# Mutating a nanobody against shikimate kinase

Shikimate kinase, the target: MRIYLIGMPGSGKSTIGKKLAEKLNVNYIDLDDFIAERNMMFIEDIINQYGEQVFREKETEALMALTDFHGVVATGGGVVTVKKNKAIMDGVKVYLDTPIDTIKVRLENSFQRPLLKQTSLEELYDKRFLKYQDFADIIISNHDTVTACVERILKAIEVK

Starting nanobody, numbered sequentially along the chain: EVQLVESGGGLVQAGGSLRLFCAASGFTYDDPLSAWLRQAPGKRREWVADIFVRGKTNYADSVKDRFTISRDNAKNTVSLQMNSLKPEDTAIYFCARAENGIILSLLKQESGYDYWGQGTQVTVSS

Modelled complex:
């Protein structure tokens, strides 16, 4: 069983993903951390030195390296911008649909804003919303507690 | 306790119009997906239209350009404007919600919805 969490930066993929993996008694992996480990470079340095296209290639390679992984994979917000990743992500794809105002508050309280310096959060959402829907098998609203959100995911996965 | 109640059904001549309403109560947050489904005599429930909380709408080919689904969040209602009605639109119309999450492979099926109203009859005479 492999479950992918997709959604905007700041949508709660890490927090929800860790709790989901705990409830399912499975492993958790953050795709961006995995990319950084595979390449011995921080994501920001990959993008600054080699550009976004090279980063997207390394992201796809990391997805292919996870085809035998069983557990929860939290993905970066831009994983859906490469169409072929949909087929490579051959597990259940869960889109965490978090209200944009909630995302704004979370990102204002964070030091990490790698891709948002050049694009407003609303503009990034507008570019990606349909791509998240296209990739997803399941859409879950993340507007309440971590526990309630995870329970909705668990119920939806049982239906498959 | 959640409850969905349909209204606005009735008898109408072919070519006429009706507007159905679905009133929701007992829900504690915005509905992520609402839909209208219908059941013609001797048939299973079929999906007619849906509306996502963010406003995207989808329609069955048989009703496209004649029916319009809309939502009023202030009144917690979903409506279906039905124009240019045909005898084949005769059915019991149900409103439904996907409260526990949207399973995209089931959107156009009754199994994709977990809360239902009791239905309202629409009869279109020739």
């Amino acid at each position: 069983m492999r479950i992918y969490l997709i959604g905007m930066p700041g949508s709660g993929k890490s927090t929800i993903g860790k709790k989901l993996a705990e409830k399912l008694n499975v492993n958790y992996i953050d795709l961006d951390d995995f990319i950084a480990e595979r390449n011995m470079m921080f994501i920001e340095d990959i993008i600054n030195q080699y550009g976004e296209q090279v980063f997207r290639e390394k992201e796809t390679e990391a997805l292919m390296a996870l085809t035998d992984f069983h557990g929860v994979v939290a993905t970066g917000g831009g994983v859906v911008t490469v169409k072929k990743n949909k087929a490579i992500m051959d597990g259940v794809k869960v889109y965490l649909d978090t209200p944009i105002d909630t995302i704004k508050v979370r990102l204002e309280n964070s030091f990490q804003r790698p891709l948002l310096k050049q694009t407003s959060l609303e503009e990034l959402y507008d570019k990606r919303f349909l791509k998240y829907q296209d990739f997803a098998d399941i859409i879950i609203s993340n507007h309440d507690t971590v526990t309630a959100c995870v329970e909705r995911i668990l119920k939806a996965i049982e239906v498959k | 306790e959640v409850q969905l109640v349909e209204s606005g059904g009735g008898l109408v001549q072919a070519g006429g119009s009706l507007r159905l309403f679905c009133a929701a109560s007992g829900f504690t947050y915005d509905d992520p997906l609402s839909a209208w489904l219908r059941q013609a005599p001797g048939k299973r429930r079929e999906w007619v239209a849906d509306i996502f909380v963010r406003g995207k709408t989808n329609y069955a080919d048989s009703v496209k350009d004649r029916f319009t689904i809309s939502r009023d969040n202030a009144k917690n209602t979903v409506s279906l404007q039905m124009n240019s009605l045909k005898p084949e639109d005769t059915a019991i119309y149900f409103c439904a919600r996907a409260e526990n999450g949207i399973i995209l492979s089931l959107l156009k099926q009754e199994s994709g919805y977990d809360y239902w109203g009791q239905g309202t009859q629409v009869t279109v005479s020739s």

All structures and binding outcomes here are predictions from modeled complexes, not measurements.

## 1. Positions 100 and 103

Do N to W at position 100 and I to V at position 103 make a better or a worse binder?

A far worse one, by prediction. In the starting CDR3 loop, N100 only grazes the target, while I103 rests against the target's helix residues A156 and V159. The variant cannot be placed reliably, so contacts cannot explain the loss. The starting nanobody remains the parent sequence.

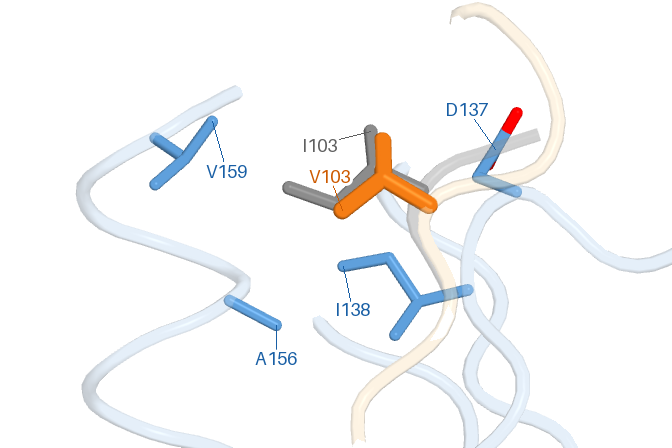
I to V at position 103, with the old side chain gray, the new one orange and target residues, including A156 and V159, blue. Throughout, dashed lines are the polar contacts of just the one model drawn; the text follows the consensus of the predictions, so the two can differ.

## 2. Position 104

Does the variant with L to K at position 104 bind more tightly than the parent sequence?

No, predicted binding is essentially unchanged. The binder's L104 lies against target A136, D137 and I139 and shares a backbone hydrogen bond with D137. Lysine keeps the D137 contacts and trades the other packing for hydrogen bonds to the target backbone at Q133, D134 and A136. The exchange seems to break even, and leucine stays.

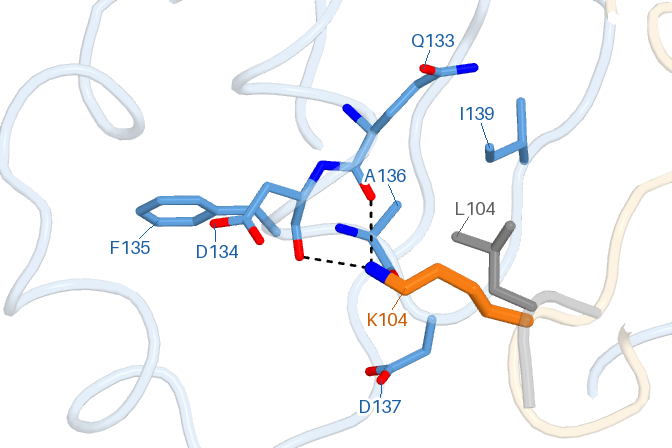
L to K at position 104, beside target Q133, D134, A136, D137 and I139.

## 3. Positions 102 and 104

What is the net effect of I to L at position 102 and L to P at position 104?

A large predicted loss, so neither is kept. The binder's I102 and L104 pair backbone to backbone with target I139 and D137. Proline lacks an amide hydrogen and could disrupt such pairing, but the variant has no dependable modeled placement to confirm this.

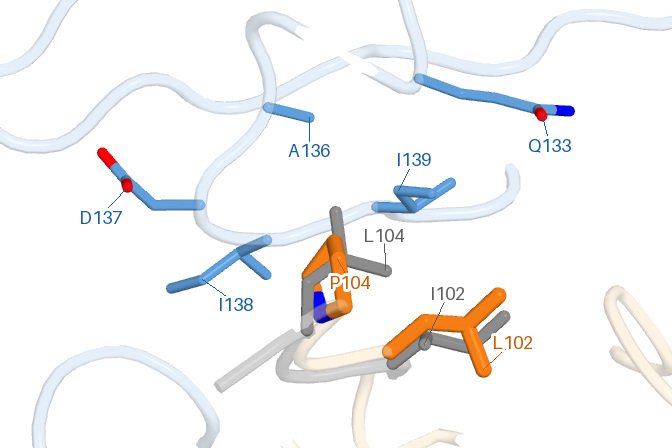
I to L at position 102 and L to P at position 104, near target D137 and I139.

## 4. Positions 53 and 101

Is the binder better or worse with V to R at position 53 and G to V at position 101?

Better, the prediction says, and this becomes the parent sequence. In CDR2, V53 has no lasting contact, whereas R53 forms a salt bridge with target D97, which the binder's R54 gives up. V101 packs against target I140 and R152 where glycine offers little, and the binder's N100 gains a backbone hydrogen bond with target S141. Either mutation could account for the gain.

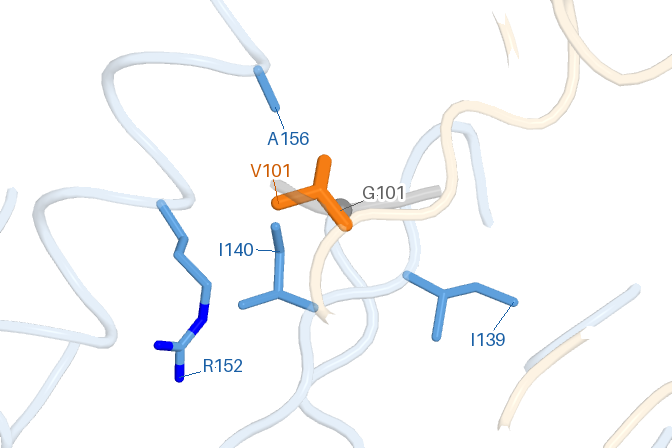
G to V at position 101, with target I139, I140, R152 and A156.

## 5. Positions 100 and 104

Do N to E at position 100 and L to K at position 104 tighten binding?

Yes, binding is predicted to be tighter, and both carry forward. E100 keeps asparagine's contacts and adds a salt bridge with target R152 and a hydrogen bond to target H143. K104 again reaches the target backbone. Since lysine alone makes little difference in variant 2, glutamate is the likelier contributor, though the parent sequence has changed in between.

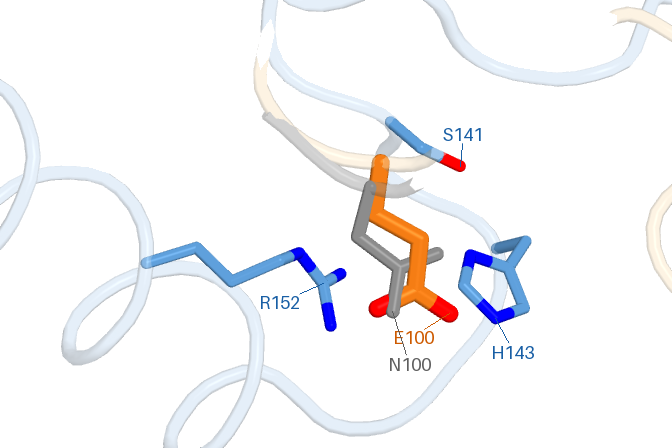
N to E at position 100, with target S141, H143 and R152.

## 6. Positions 54 and 102

What happens to binding overall with R to G at position 54 and I to V at position 102?

A net loss is predicted, and the parent sequence stands. The binder's R54 now forms a salt bridge with target D126 and leans on F129, whereas glycine only brushes the surface. V102 preserves the backbone bond to target I139. The missing arginine contacts may matter, but neither mutation is tested alone here.

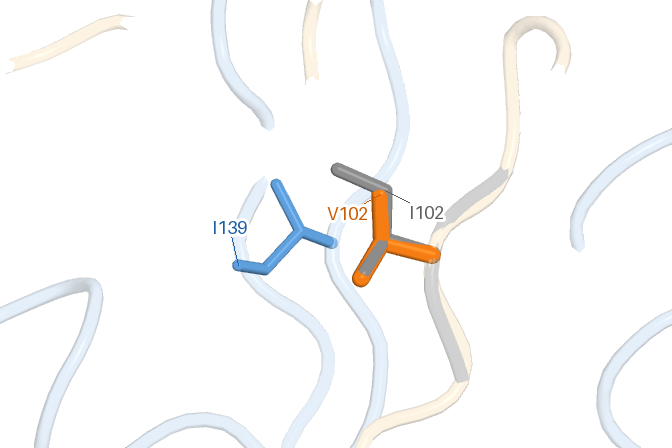
I to V at position 102, next to target I139.

## 7. Positions 31 and 54

Do D to P at position 31 and R to G at position 54 improve or worsen the binder?

They are predicted to worsen it and are dropped. Neither residue at CDR1 position 31 holds a steady contact, and G54 again forfeits the salt bridge with target D126. Proline might also constrain the loop unfavorably.

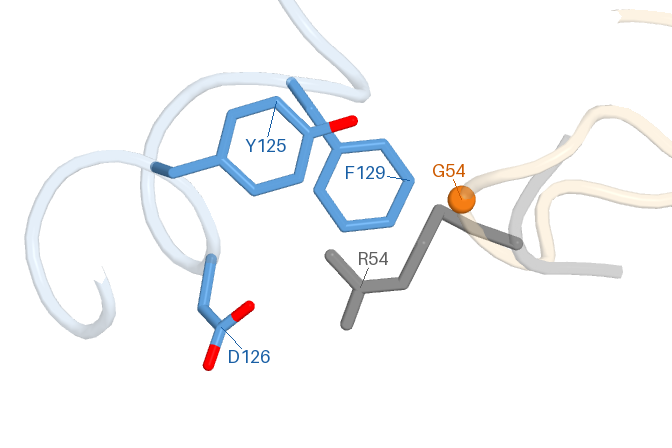
R to G at position 54, with target Y125, D126 and F129.

## 8. Positions 32, 33 and 54

Is binding tighter with P to T at position 32, L to V at position 33 and R to G at position 54?

Yes, modeled binding is tighter, and all three join the parent sequence. Binder positions 32 and 33 make no steady contact before or after, and G54 still loses the bridge to target D126. However, the binder's R53 gains a hydrogen bond to target Y125. The CDR1 mutations may let the loops settle differently, but contacts explain this result only partly.

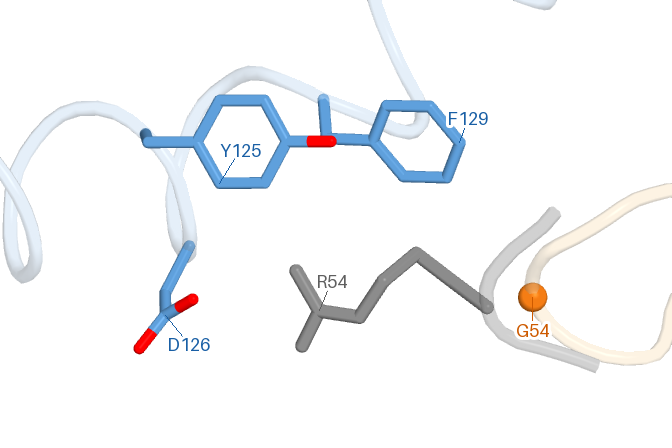
R to G at position 54, near target Y125, D126 and F129.

## 9. Positions 29, 31 and 54

What is the net result of Y to H at position 29, D to Y at position 31 and G to Y at position 54?

A large computed loss, so none is retained. H29 loses tyrosine's hydrogen bond and packing with target H143. Y31 removes a negative charge near target D97 but finds no partner. Y54 packs against target Y125 and F129 and bonds to Y125, while the binder's R53 loses its own bond there. The new contacts apparently fail to make up for the old.

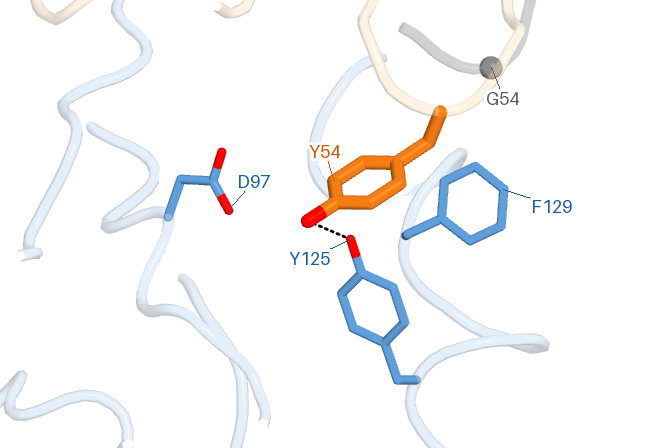
G to Y at position 54, with target D97, Y125 and F129.

## 10. Position 52

Does F to E at position 52 make a better or a worse binder?

A much worse one is predicted, so phenylalanine stays. The binder's F52 lies against target Q133, which glutamate hardly reaches, and the binder's E100 also loses packing with target S141 and H143. The aromatic ring probably supports the interface in a way a small, charged group cannot.

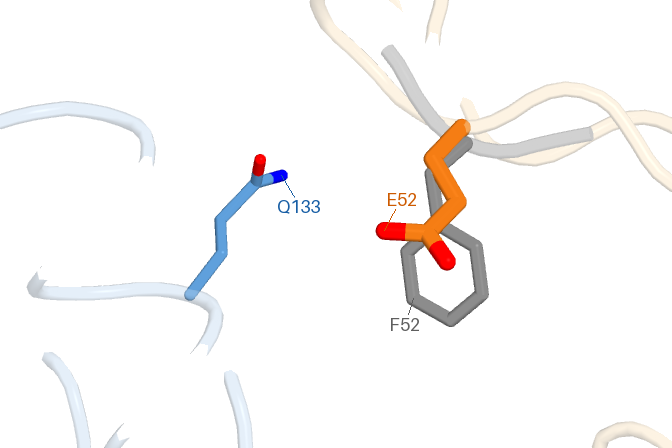
F to E at position 52, beside target Q133.

## 11. Position 104

Does K to F at position 104 give tighter binding than the parent sequence?

No, predicted binding is far weaker, and lysine remains. Phenylalanine keeps the backbone pairing with target D137 and packs more widely, but cannot hydrogen-bond to the target backbone at Q133, D134 and A136. The binder's R53 also loses its bond to target Y125. Since leucine matches lysine earlier without those backbone contacts, the ring's bulk may be part of the problem.

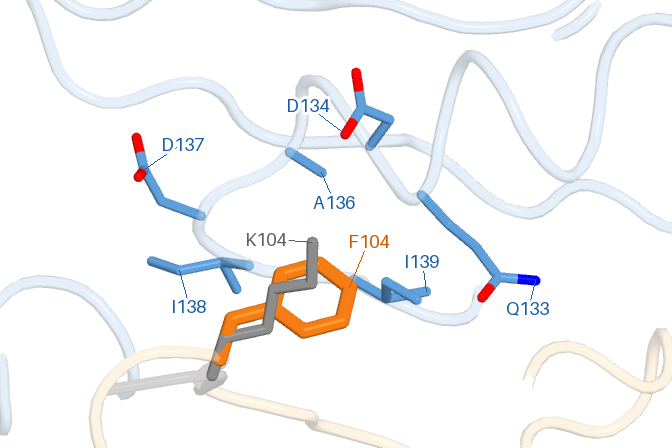
K to F at position 104, with target Q133, D134, A136, D137 and I139.

## 12. Position 102

What net effect does I to V at position 102 have on its own?

A predicted gain, and valine carries forward. It keeps the backbone bond with target I139 but stops packing there. The binder's T32 now touches that residue, and its E99 gains a backbone hydrogen bond to target S141. The smaller side chain may let its neighbors sit closer.

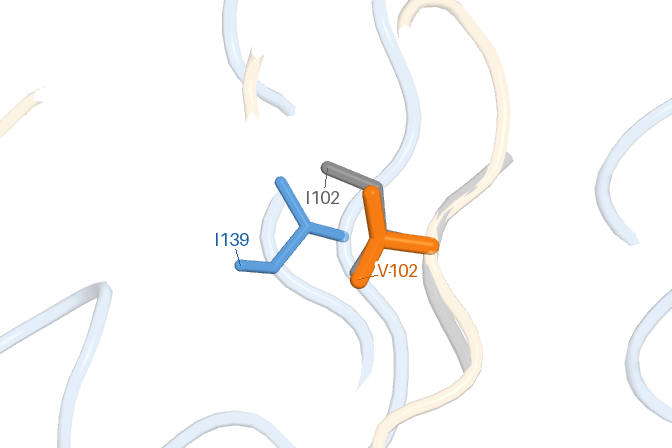
I to V at position 102, with target I139.

## 13. Positions 99 and 101

Is the binder better or worse after E to A at position 99 and V to G at position 101?

Far worse in the prediction, so both are discarded. A99 loses the bond to target S141, and G101 gives up packing against target I140 and R152. Between them, the binder's E100 loses its hydrogen bonds to target S141 and H143, suggesting that this whole stretch loosens.

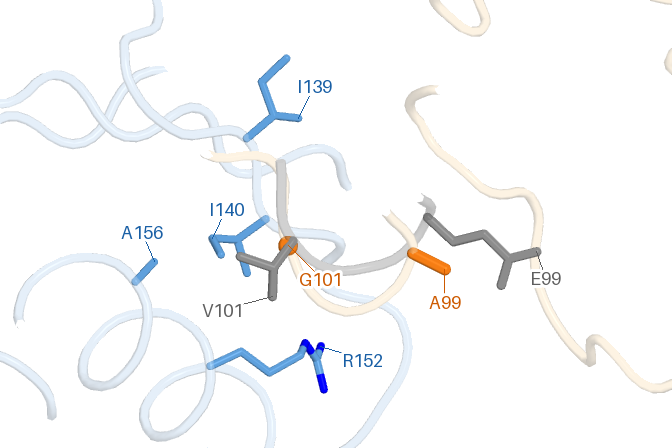
E to A at position 99 and V to G at position 101, near target I139, I140 and R152.

## 14. Positions 52 and 101

Does the variant with F to S at position 52 and V to W at position 101 bind more tightly?

No, it is expected to bind far more weakly and is set aside. S52 only skims target Q133. W101 leaves target I140 and spreads along the helix from R152 to V159, while the binder's T32, R53 and E99 lose contacts. Removing F52 could be enough, given variant 10, so tryptophan's share is unclear.

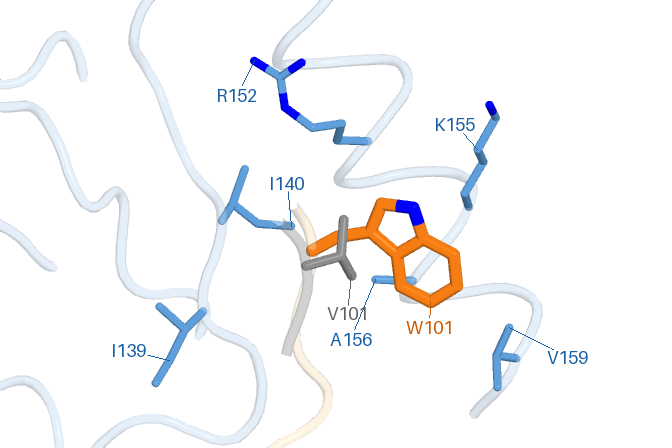
V to W at position 101, with target I140, R152, K155, A156 and V159.

## 15. Positions 54, 100 and 101

What is the combined effect of G to Q at position 54, E to R at position 100 and V to M at position 101?

A large loss in predicted binding, leaving the parent sequence unchanged. R100 loses the hydrogen bond to target H143 and brings positive charge near target R152, which plausibly repels it. M101 shifts from target R152 to K155 and A156. Q54 engages target Y125 and F129, but the binder's R53 loses its packing on F129. Any of these could contribute.

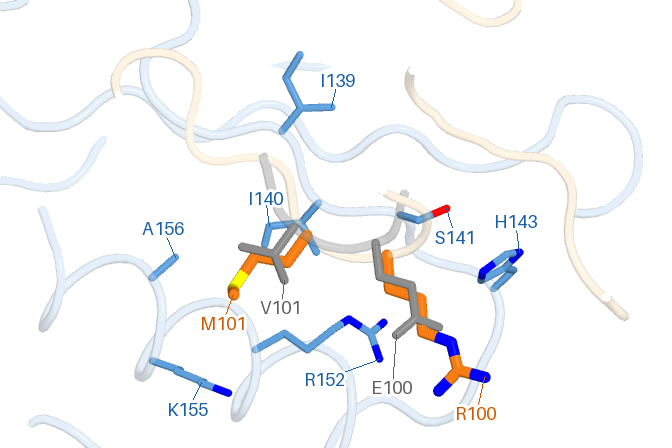
E to R at position 100 and V to M at position 101, with target I140, S141, H143 and R152.

## What does this target want from a binder?

Variant 12 is the best overall, with a confidently modeled interface and far better predicted binding than the start.

Its sequence: EVQLVESGGGLVQAGGSLRLFCAASGFTYDDTVSAWLRQAPGKRREWVADIFRGGKTNYADSVKDRFTISRDNAKNTVSLQMNSLKPEDTAIYFCARAEEVVIKSLLKQESGYDYWGQGTQVTVSS

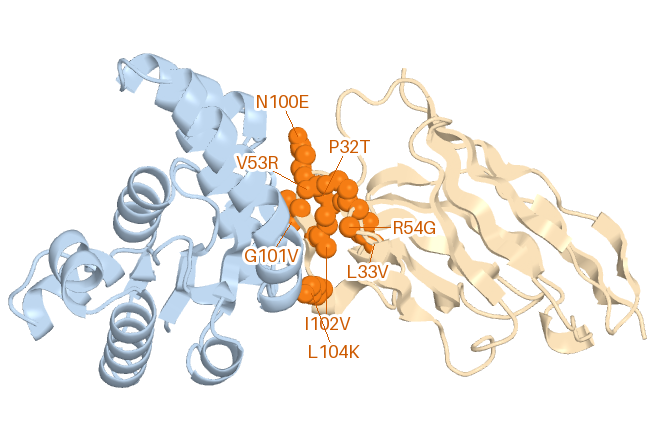
The final complex, with the target pale blue, the binder pale orange and side chains that differ from the start as orange spheres.

The predictions favor a CDR3 whose backbone at positions 100, 102 and 104 pairs with target S141, I139 and D137. Along it, they favor glutamate at 100 near target H143 and R152, compact valines at 101 and 102, and lysine at 104 to bond with the target backbone. E99 and the hydrophobic I103 are retained, though neither is tested alone.

In the other loops, the favored binder sets aromatic Y29 on target H143, aromatic F52 on target Q133 and positive R53 against target D97. Glycine at 54 is favored only alongside T32 and V33.

The predictions argue against removing the ring at binder position 52 or adding one at 104. Less certainly, because the mutations come in combinations, they also disfavor proline in the paired stretch, arginine at 100 and glycine at 101.